Client: My target is a eukaryotic peptidyl-tRNA hydrolase: MAAPGACGSGRLVQYVVVRADLQETLAWPLGAVIAQACHAATAAVHLYYHDSSTRSYLSQLDSMHKVVLEAPDEATLVNLSKILKEENIDHKLWIEQPENIPTCIALKPYPKEDVHKHLKRLKLLK

My starting binder is an antibody Fv: VH: QVQLVQSGAEVKKPGASVKVSCKAFGYTFTSHAIHWVRQAPGQGLEWVGWIKPRNGKTNYAQKFQGRVTMTRDTSISTAYMELSRLRSDDTAVYYCARPGDKKSSNGIWGQGTMVTVSS VL: DIQMTQSPSSVSASVGDRVTIACRASESVYSVLNWYQQRPGKAPQLLIYAASNLESGVPSRFSGSGSGTDFTLTINSLQPEDFATYYCQQLRSMPLTFGGGTKLEIK

Modelled complex:
């Protein structure tokens, strides 16, 4: 009774949530904004390196999947981090220096269905 | 060398408009926002707003909403600030500024444009 | 809007003195705060970014400290060229407000 398409459920994704207002409102250069995502994603992989999901995600270097979402402002980003912590969803909230401000969240690699409910209201970063 | 060069001083009557230009040299004009800051004689600095040259998007301080329009012409690397319905308390030096390479900082300033509003 | 309050509004000092200028934000700006120097008749120049980092070419006698709501600019061993007006500016959120300025005058 194997369902067709069952092999697609559980595909690992690293979700990254970037503050949209960095570029749009605070006029950060594009490269500085992209660096936030890179910082957070690298840190999340490092923090959770020994987890089976992270090791599985990294075992296929040519097929790693990321989805980059946007949070409209700092308050939304910080509130999401609080919710993820309460729900025991492993992630890194990146605090950018020297400004000492939160800029980005990166989750540990998860199956989409395990984290989707916390992220579904966020749009892709354009 | 990176620099911003502004148009010359202007004398206007109340009710008129003024358009100040800011020409960029020595860098890719579309890579950084241009901020506008004014300073009335003997007074402090006041942020007016910014424009992103890449797409023309703007952000204005609420005090200037409805009276200020910021535009740019990317073909000549020039930003503009237009202030309408001028009043005597709009008399100020108007500066354009560009962030340095450290994200959102105003490290590069134009020389300033004096706008005098008098009857 | 985040209001930025500078104190004192003016200070008289002599060459060689140590001067401290304060800037207070009405709410936290973390470390997203700049200091500018403006000499008479000139455009402002960036002095310190992110509360404590000297801009390239700025003499080491300048230093900045603080975070959150309370910030300090310190000038050690004043030089003749340091007699100017100093402004702080928060860059955490729009509008990007300045402090009222501190005029540093020769005694």
């Amino acid at each position: 009774m194997a369902a067709p398409g069952a092999c697609g459920s559980g595909r690992l994704v690293q979700y990254v949530v970037v503050r949209a207002d960095l570029q749009e409102t605070l006029a950060w250069p594009l490269g500085a904004v992209i660096a936030q995502a890179c910082h957070a994603a690298t840190a999340a992989v490092h923090l959770y390196y020994h987890d089976s999901s992270t090791r599985s995600y990294l075992s296929q270097l040519d097929s790693m999947h990321k989805v980059v979402l946007e949070a409209p402002d700092e308050a939304t980003l910080v509130n999401l981090s609080k919710i993820l912590k309460e729900e025991n969803i492993d992630h890194k909230l990146w605090i950018e220096q020297p400004e000492n401000i939160p800029t980005c969240i990166a989750l540990k690699p998860y199956p989409k269905e395990d984290v989707h409910k916390h992220l579904k209201r966020l749009k892709l970063l354009k | 060398q990176v620099q911003l060069v502004q148009s010359g001083a202007e004398v206007k009557k109340p009710g008129a408009s003024v358009k100040v230009s800011c020409k960029a040299f020595g860098y890719t004009f579309t890579s950084h926002a241009i901020h506008w800051v004014r300073q009335a004689p003997g007074q402090g600095l006041e942020w007016v707003g910014w424009i992103k040259p890449r797409n023309g998007k703007t952000n204005y301080a609420q005090k200037f909403q409805g009276r200020v329009t910021m535009t740019r012409d990317t073909s000549i690397s020039t930003a503009y600030m237009e202030l309408s319905r001028l009043r005597s308390d709009d008399t100020a030096v108007y500066y354009c500024a560009r962030p340095g390479d450290k994200k959102s900082s105003n490290g590069i300033w134009g020389q300033g444009t004096m706008v005098t509003v008098s009857s | 809007d985040i209001q930025m309050t500078q104190s004192p509004s003016s200070v008289s000092a002599s060459v060689g003195d140590r001067v401290t200028i304060a800037c207070r934000a009405s709410e936290s700006v973390y470390s997203v705060l700049n200091w500018y120097q403006q000499r008479p008749g000139k455009a402002p120049q960036l002095l310190i970014y992110a509360a404590s980092n000297l801009e390239s070419g700025v003499p080491s006698r300048f230093s900045g400290s603080g975070s959150g709501t309370d910030f300090t600019l310190t000038i050690n061993s004043l030089q003749p060229e340091d007699f100017a007006t100093y402004y702080c500016q928060q860059l955490r959120s729009m509008p990007l407000t300045f402090g009222g300025g501190t005029k540093l005058e020769i005694k």

Where do they meet?

Consultant: All structures and outcomes here are computational predictions, with nothing measured. H: and L: mark the antibody's heavy and light chains, each numbered sequentially; unprefixed residues are the target's.

The site joins a partly helical stretch from Q23 to A32, an acidic strand-and-loop segment from E96 to P102, and helix residue E74. H:W50 rests against E24 and T25, and L:M94 against T25 and L26. H:K103 forms salt bridges with E96 and E99, while L:S31, L:V32 and L:A50 line the loop at P98 and E99. L:Y30 and L:R92 engage E74.

Client: What does H:K57D do?

Consultant: H:K57, in CDR-H2, only grazes E24. The modelled interface deteriorates with aspartate, so the start remains the incumbent, our best design so far. The mutant has no reliable pose, but a negative charge near E24 may be repelled.

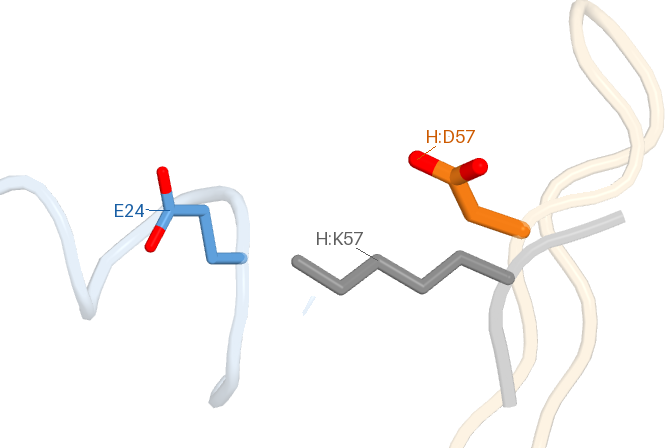
H:K57D beside E24, with the old side chain gray, the new one orange and target residues blue. Each close-up shows one of several predicted models, with close polar atoms joined by dashes; a bond that most other predictions lack is treated as absent in the text.

Client: And L:Y30L?

Consultant: This CDR-L1 tyrosine hydrogen-bonds to E74 and lies against E74, N100 and I101. With leucine, the modelled interface deteriorates. The complex cannot be placed with confidence, so it is unclear whether losing the tyrosine or accommodating leucine is responsible.

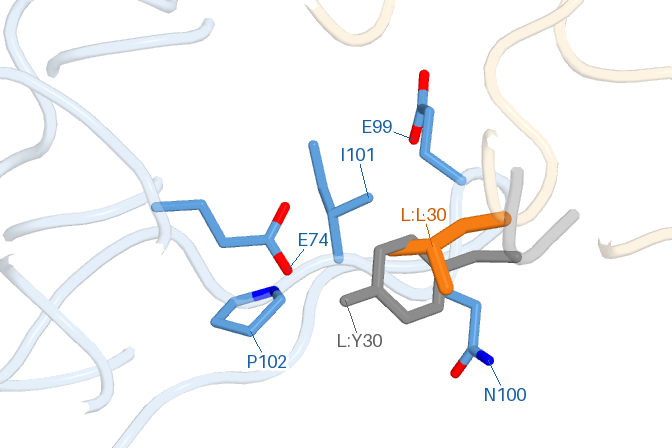
L:Y30L among E74, N100, I101 and neighbouring target residues.

Client: What about L:L91G?

Consultant: L:L91, in CDR-L3, has only marginal contact with L26. The modelled interface improves, and this mutant becomes the incumbent. Glycine hardly meets L26 either, so contacts do not explain the gain. Removing the side chain may relieve crowding or let the loop settle differently.

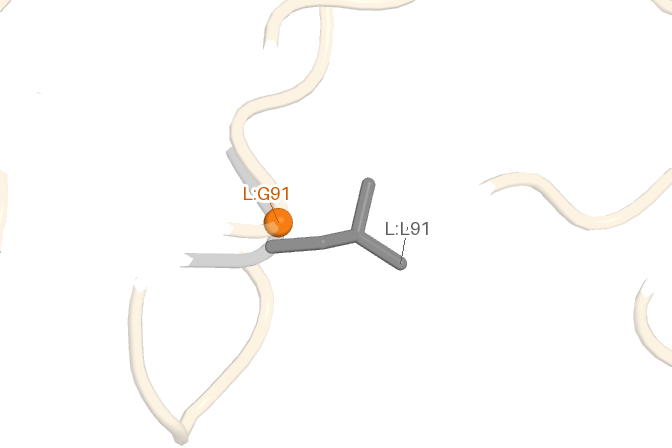
L:L91G, with no target residue close enough to be drawn.

Client: How does L:S31T fare on that background?

Consultant: L:S31, in CDR-L1, sits against E99, and their backbones share a hydrogen bond. Threonine makes the modelled interface deteriorate. It keeps that bond and adds hydrogen bonds to the backbone of P98 and E99, so the contacts give no obvious cause. Its branch next to the main chain may fit awkwardly.

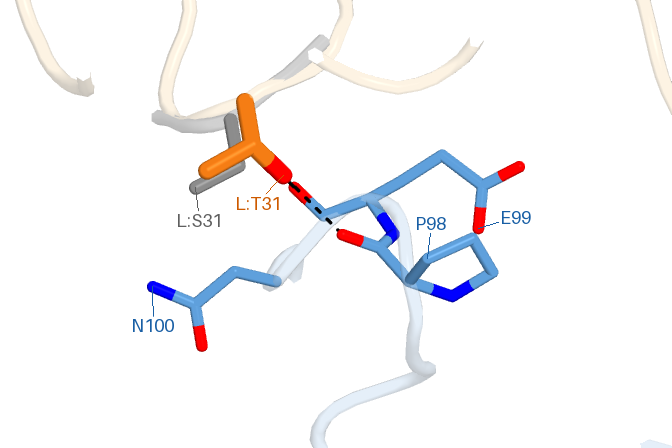
L:S31T beside P98, E99 and N100.

Client: What happens with H:S31N?

Consultant: This serine, in CDR-H1, just brushes P29. The modelled interface is essentially unchanged, and the incumbent stays. Asparagine also only brushes P29, suggesting a position too peripheral for this change to matter.

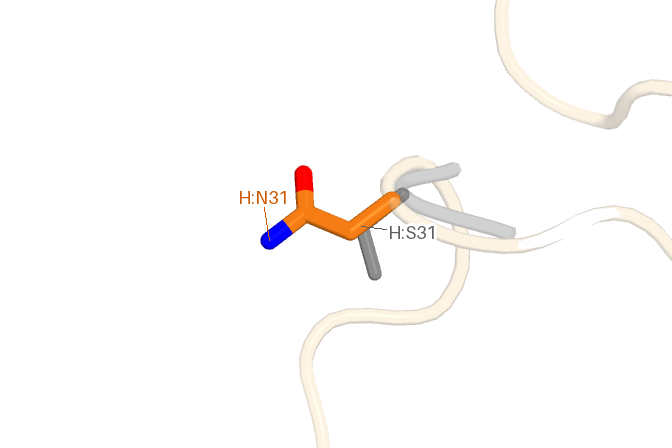
H:S31N, with no target residue near enough to appear.

Client: Back on the light chain, what about L:S31R?

Consultant: The serine contacts E99 and bonds to its backbone. With arginine the modelled interface holds about level, so serine stays. The backbone bond persists, joined by a hydrogen bond to the P98 backbone and packing against P98 and N100. There seems to be room for a long side chain, but little reward.

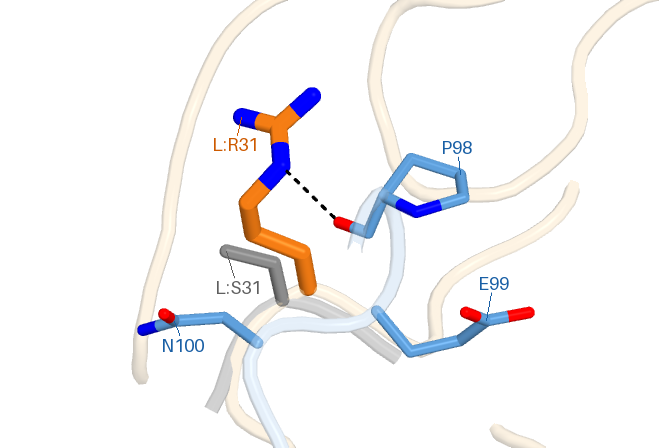
L:S31R alongside P98, E99 and N100.

Client: And L:S31V?

Consultant: This replaces the same serine against E99, and the modelled interface deteriorates sharply. No dependable pose emerges. Valine and threonine both branch at the beta carbon, unlike serine and arginine, so bulk close to the backbone may disturb the pairing with E99. Threonine's hydroxyl perhaps offsets part of that cost.

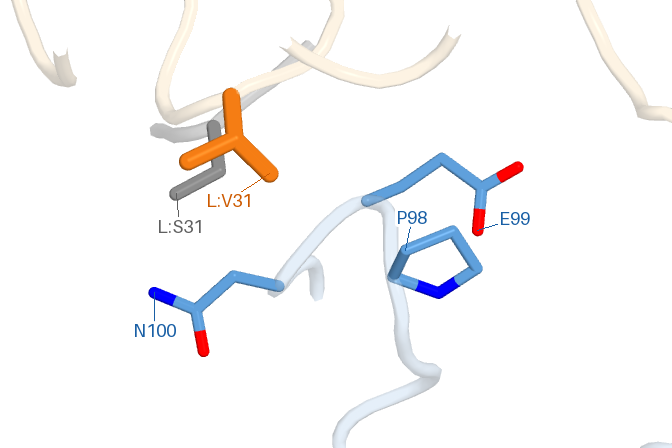
L:S31V near P98, E99 and N100.

Client: What does H:K103F do?

Consultant: In the incumbent, this CDR-H3 lysine forms salt bridges with E96 and E99 and lies against W28, A32 and E96. The modelled interface improves, making L:L91G + H:K103F the incumbent. Phenylalanine gives up the salt bridges and nestles against W28, P29 and A32, a nonpolar patch that probably suits a ring better than a charge. Elsewhere, H:K102 gains contact with P98, and L:Y30 with P102.

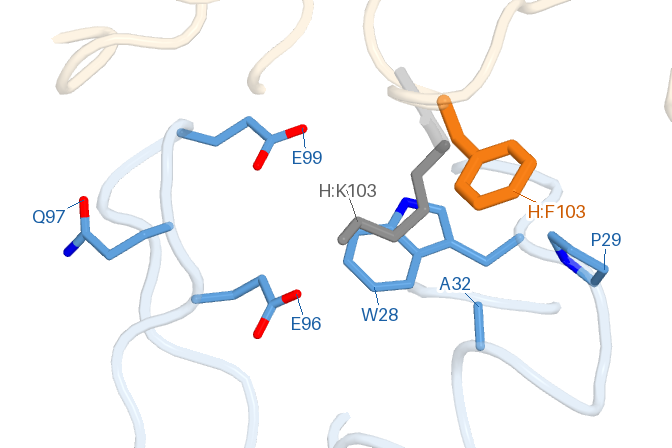
H:K103F with W28, P29, A32, E96, Q97 and E99.

Client: How does L:S31R behave in this new incumbent?

Consultant: L:S31 still has its packing and backbone bond with E99. The change leaves the modelled interface much as it is and is not kept. Arginine preserves those contacts, bonds to the P98 backbone and reaches N100, again suggesting tolerance without benefit.

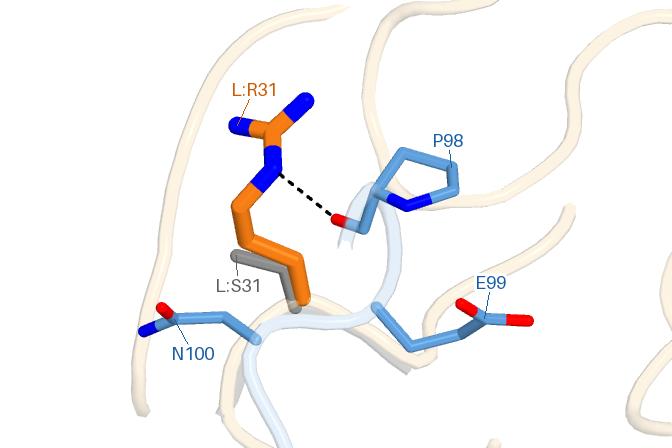
L:S31R next to P98, E99 and N100.

Client: What about H:K102Y?

Consultant: H:K102, in CDR-H3, now leans on P98. The modelled interface deteriorates in this mutant. Tyrosine also meets P98, so the cost may lie in losing a flexible, positive side chain near the acidic loop.

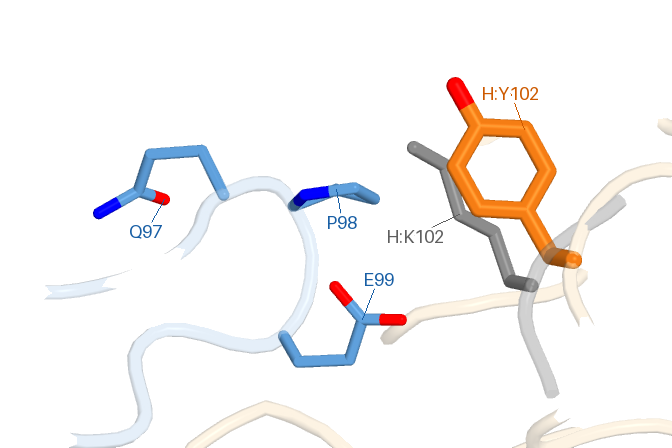
H:K102Y beside Q97, P98 and E99.

Client: And H:S104M?

Consultant: In the incumbent, this CDR-H3 serine scarcely reaches E99. There is no appreciable shift in the modelled interface, so serine remains. Methionine extends to W28, E99 and I101, but the cost of ordering its flexible chain may cancel the added packing.

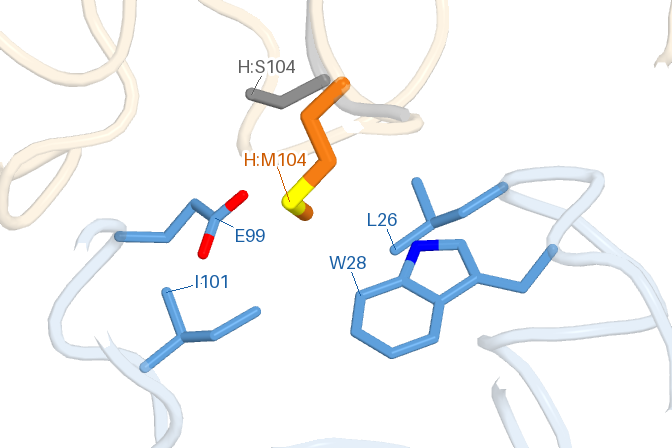
H:S104M among L26, W28, E99 and I101.

Client: How does L:A50E turn out?

Consultant: L:A50, in CDR-L2, sets its methyl group against P98. Here the modelled interface deteriorates severely. There is no trustworthy pose to inspect, but glutamate plausibly crowds P98 while bringing negative charge toward E99.

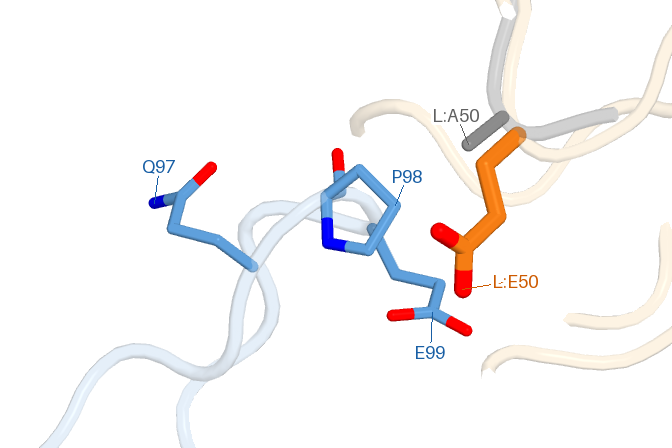
L:A50E laid onto the earlier design's pose, near Q97, P98 and E99.

Client: What happens with L:S93T?

Consultant: L:S93, in CDR-L3, makes glancing contact with L26. The modelled interface stays about the same, and the incumbent stands. Threonine's contact is just as faint, so its extra methyl probably finds little to do.

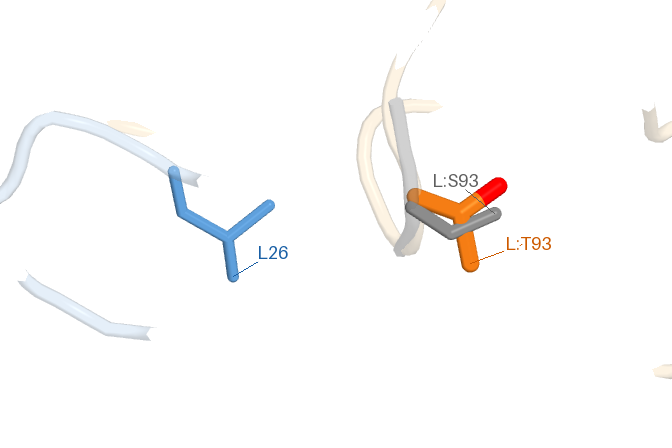
L:S93T near L26.

Client: What about L:Y30A?

Consultant: The tyrosine hydrogen-bonds to E74 and now covers E74, N100, I101 and P102. With alanine the modelled interface holds roughly steady, and tyrosine is retained. Alanine only skims E99, N100 and I101, so the ring's contacts appear dispensable. Leucine's earlier setback may therefore reflect its own shape, although that mutant has a different background.

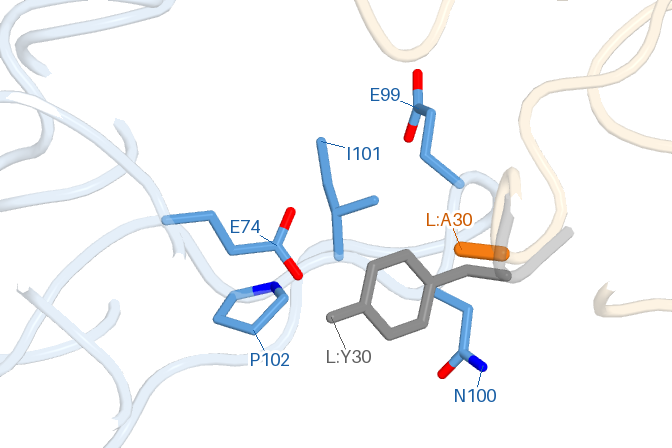
L:Y30A with E74 and the stretch from E99 to P102.

Client: And H:K102R?

Consultant: The lysine rests on P98. Arginine improves the modelled interface and joins the incumbent. It keeps the P98 contact, lies against E99, forms salt bridges with E96 and E99, and hydrogen-bonds to the Q97 backbone. Its longer reach and broad guanidinium group probably engage partners that lysine misses and uncharged tyrosine cannot bridge. These are the same acids that position H:103 releases on becoming phenylalanine.

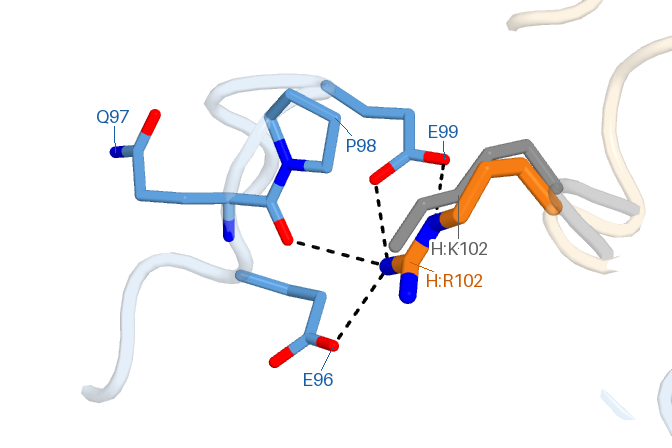
H:K102R beside E96, Q97, P98 and E99.

Client: What does L:V32K do?

Consultant: L:V32, in CDR-L1, sits against E99. The modelled interface deteriorates greatly, so valine stays. Lysine keeps that contact and adds a salt bridge to E99, so the contacts alone do not explain the loss. It may crowd the site or compete with H:R102 for the same acid.

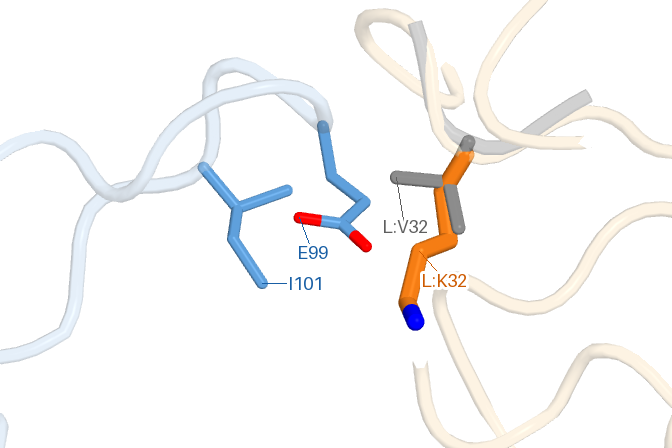
L:V32K near E99 and I101.

Client: Which design comes out best overall?

Consultant: It is L:L91G + H:K103F + H:K102R, whose modelled interface is confidently predicted and greatly improved over the start: VH: QVQLVQSGAEVKKPGASVKVSCKAFGYTFTSHAIHWVRQAPGQGLEWVGWIKPRNGKTNYAQKFQGRVTMTRDTSISTAYMELSRLRSDDTAVYYCARPGDRFSSNGIWGQGTMVTVSS VL: DIQMTQSPSSVSASVGDRVTIACRASESVYSVLNWYQQRPGKAPQLLIYAASNLESGVPSRFSGSGSGTDFTLTINSLQPEDFATYYCQQGRSMPLTFGGGTKLEIK

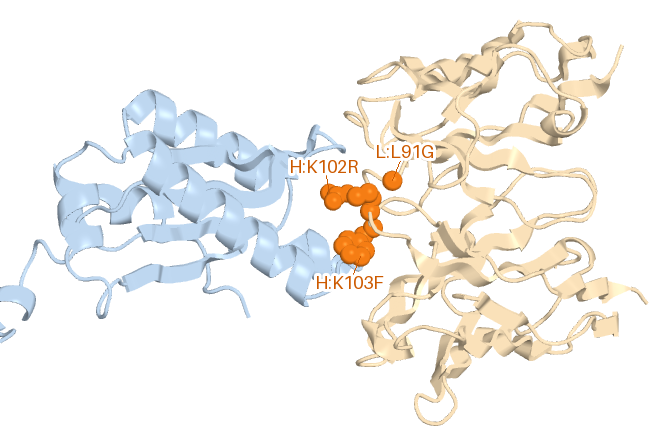
The whole final complex, with the target pale blue, the binder pale orange and side chains that differ from the start as orange spheres.

Client: So what does this target want from a binder?

Consultant: The predictions favor a division of labor in CDR-H3: an aromatic ring at H:103 against W28, P29 and A32, and arginine at H:102 for E96, E99 and the Q97 backbone. They also prefer glycine to leucine at L:91, for reasons the contacts leave open.

Around P98 and E99, they favor compact residues: alanine at L:50, valine at L:32 and serine at L:31, where arginine is also tolerated. H:W50, H:K52 and L:M94 cover the stretch from Q23 to A27, and L:R92 pairs with E74, though no mutant tests these positions. L:Y30 touches a broad surface, yet alanine does about as well.

The changes to avoid, on these predictions, are acids at H:57 or L:50, beta-branched residues at L:31, leucine at L:30, tyrosine at H:102 and lysine at L:32. Extra contacts alone do not ensure a better modelled interface, and even beside an acidic loop, the value of a positive charge depends on where it sits.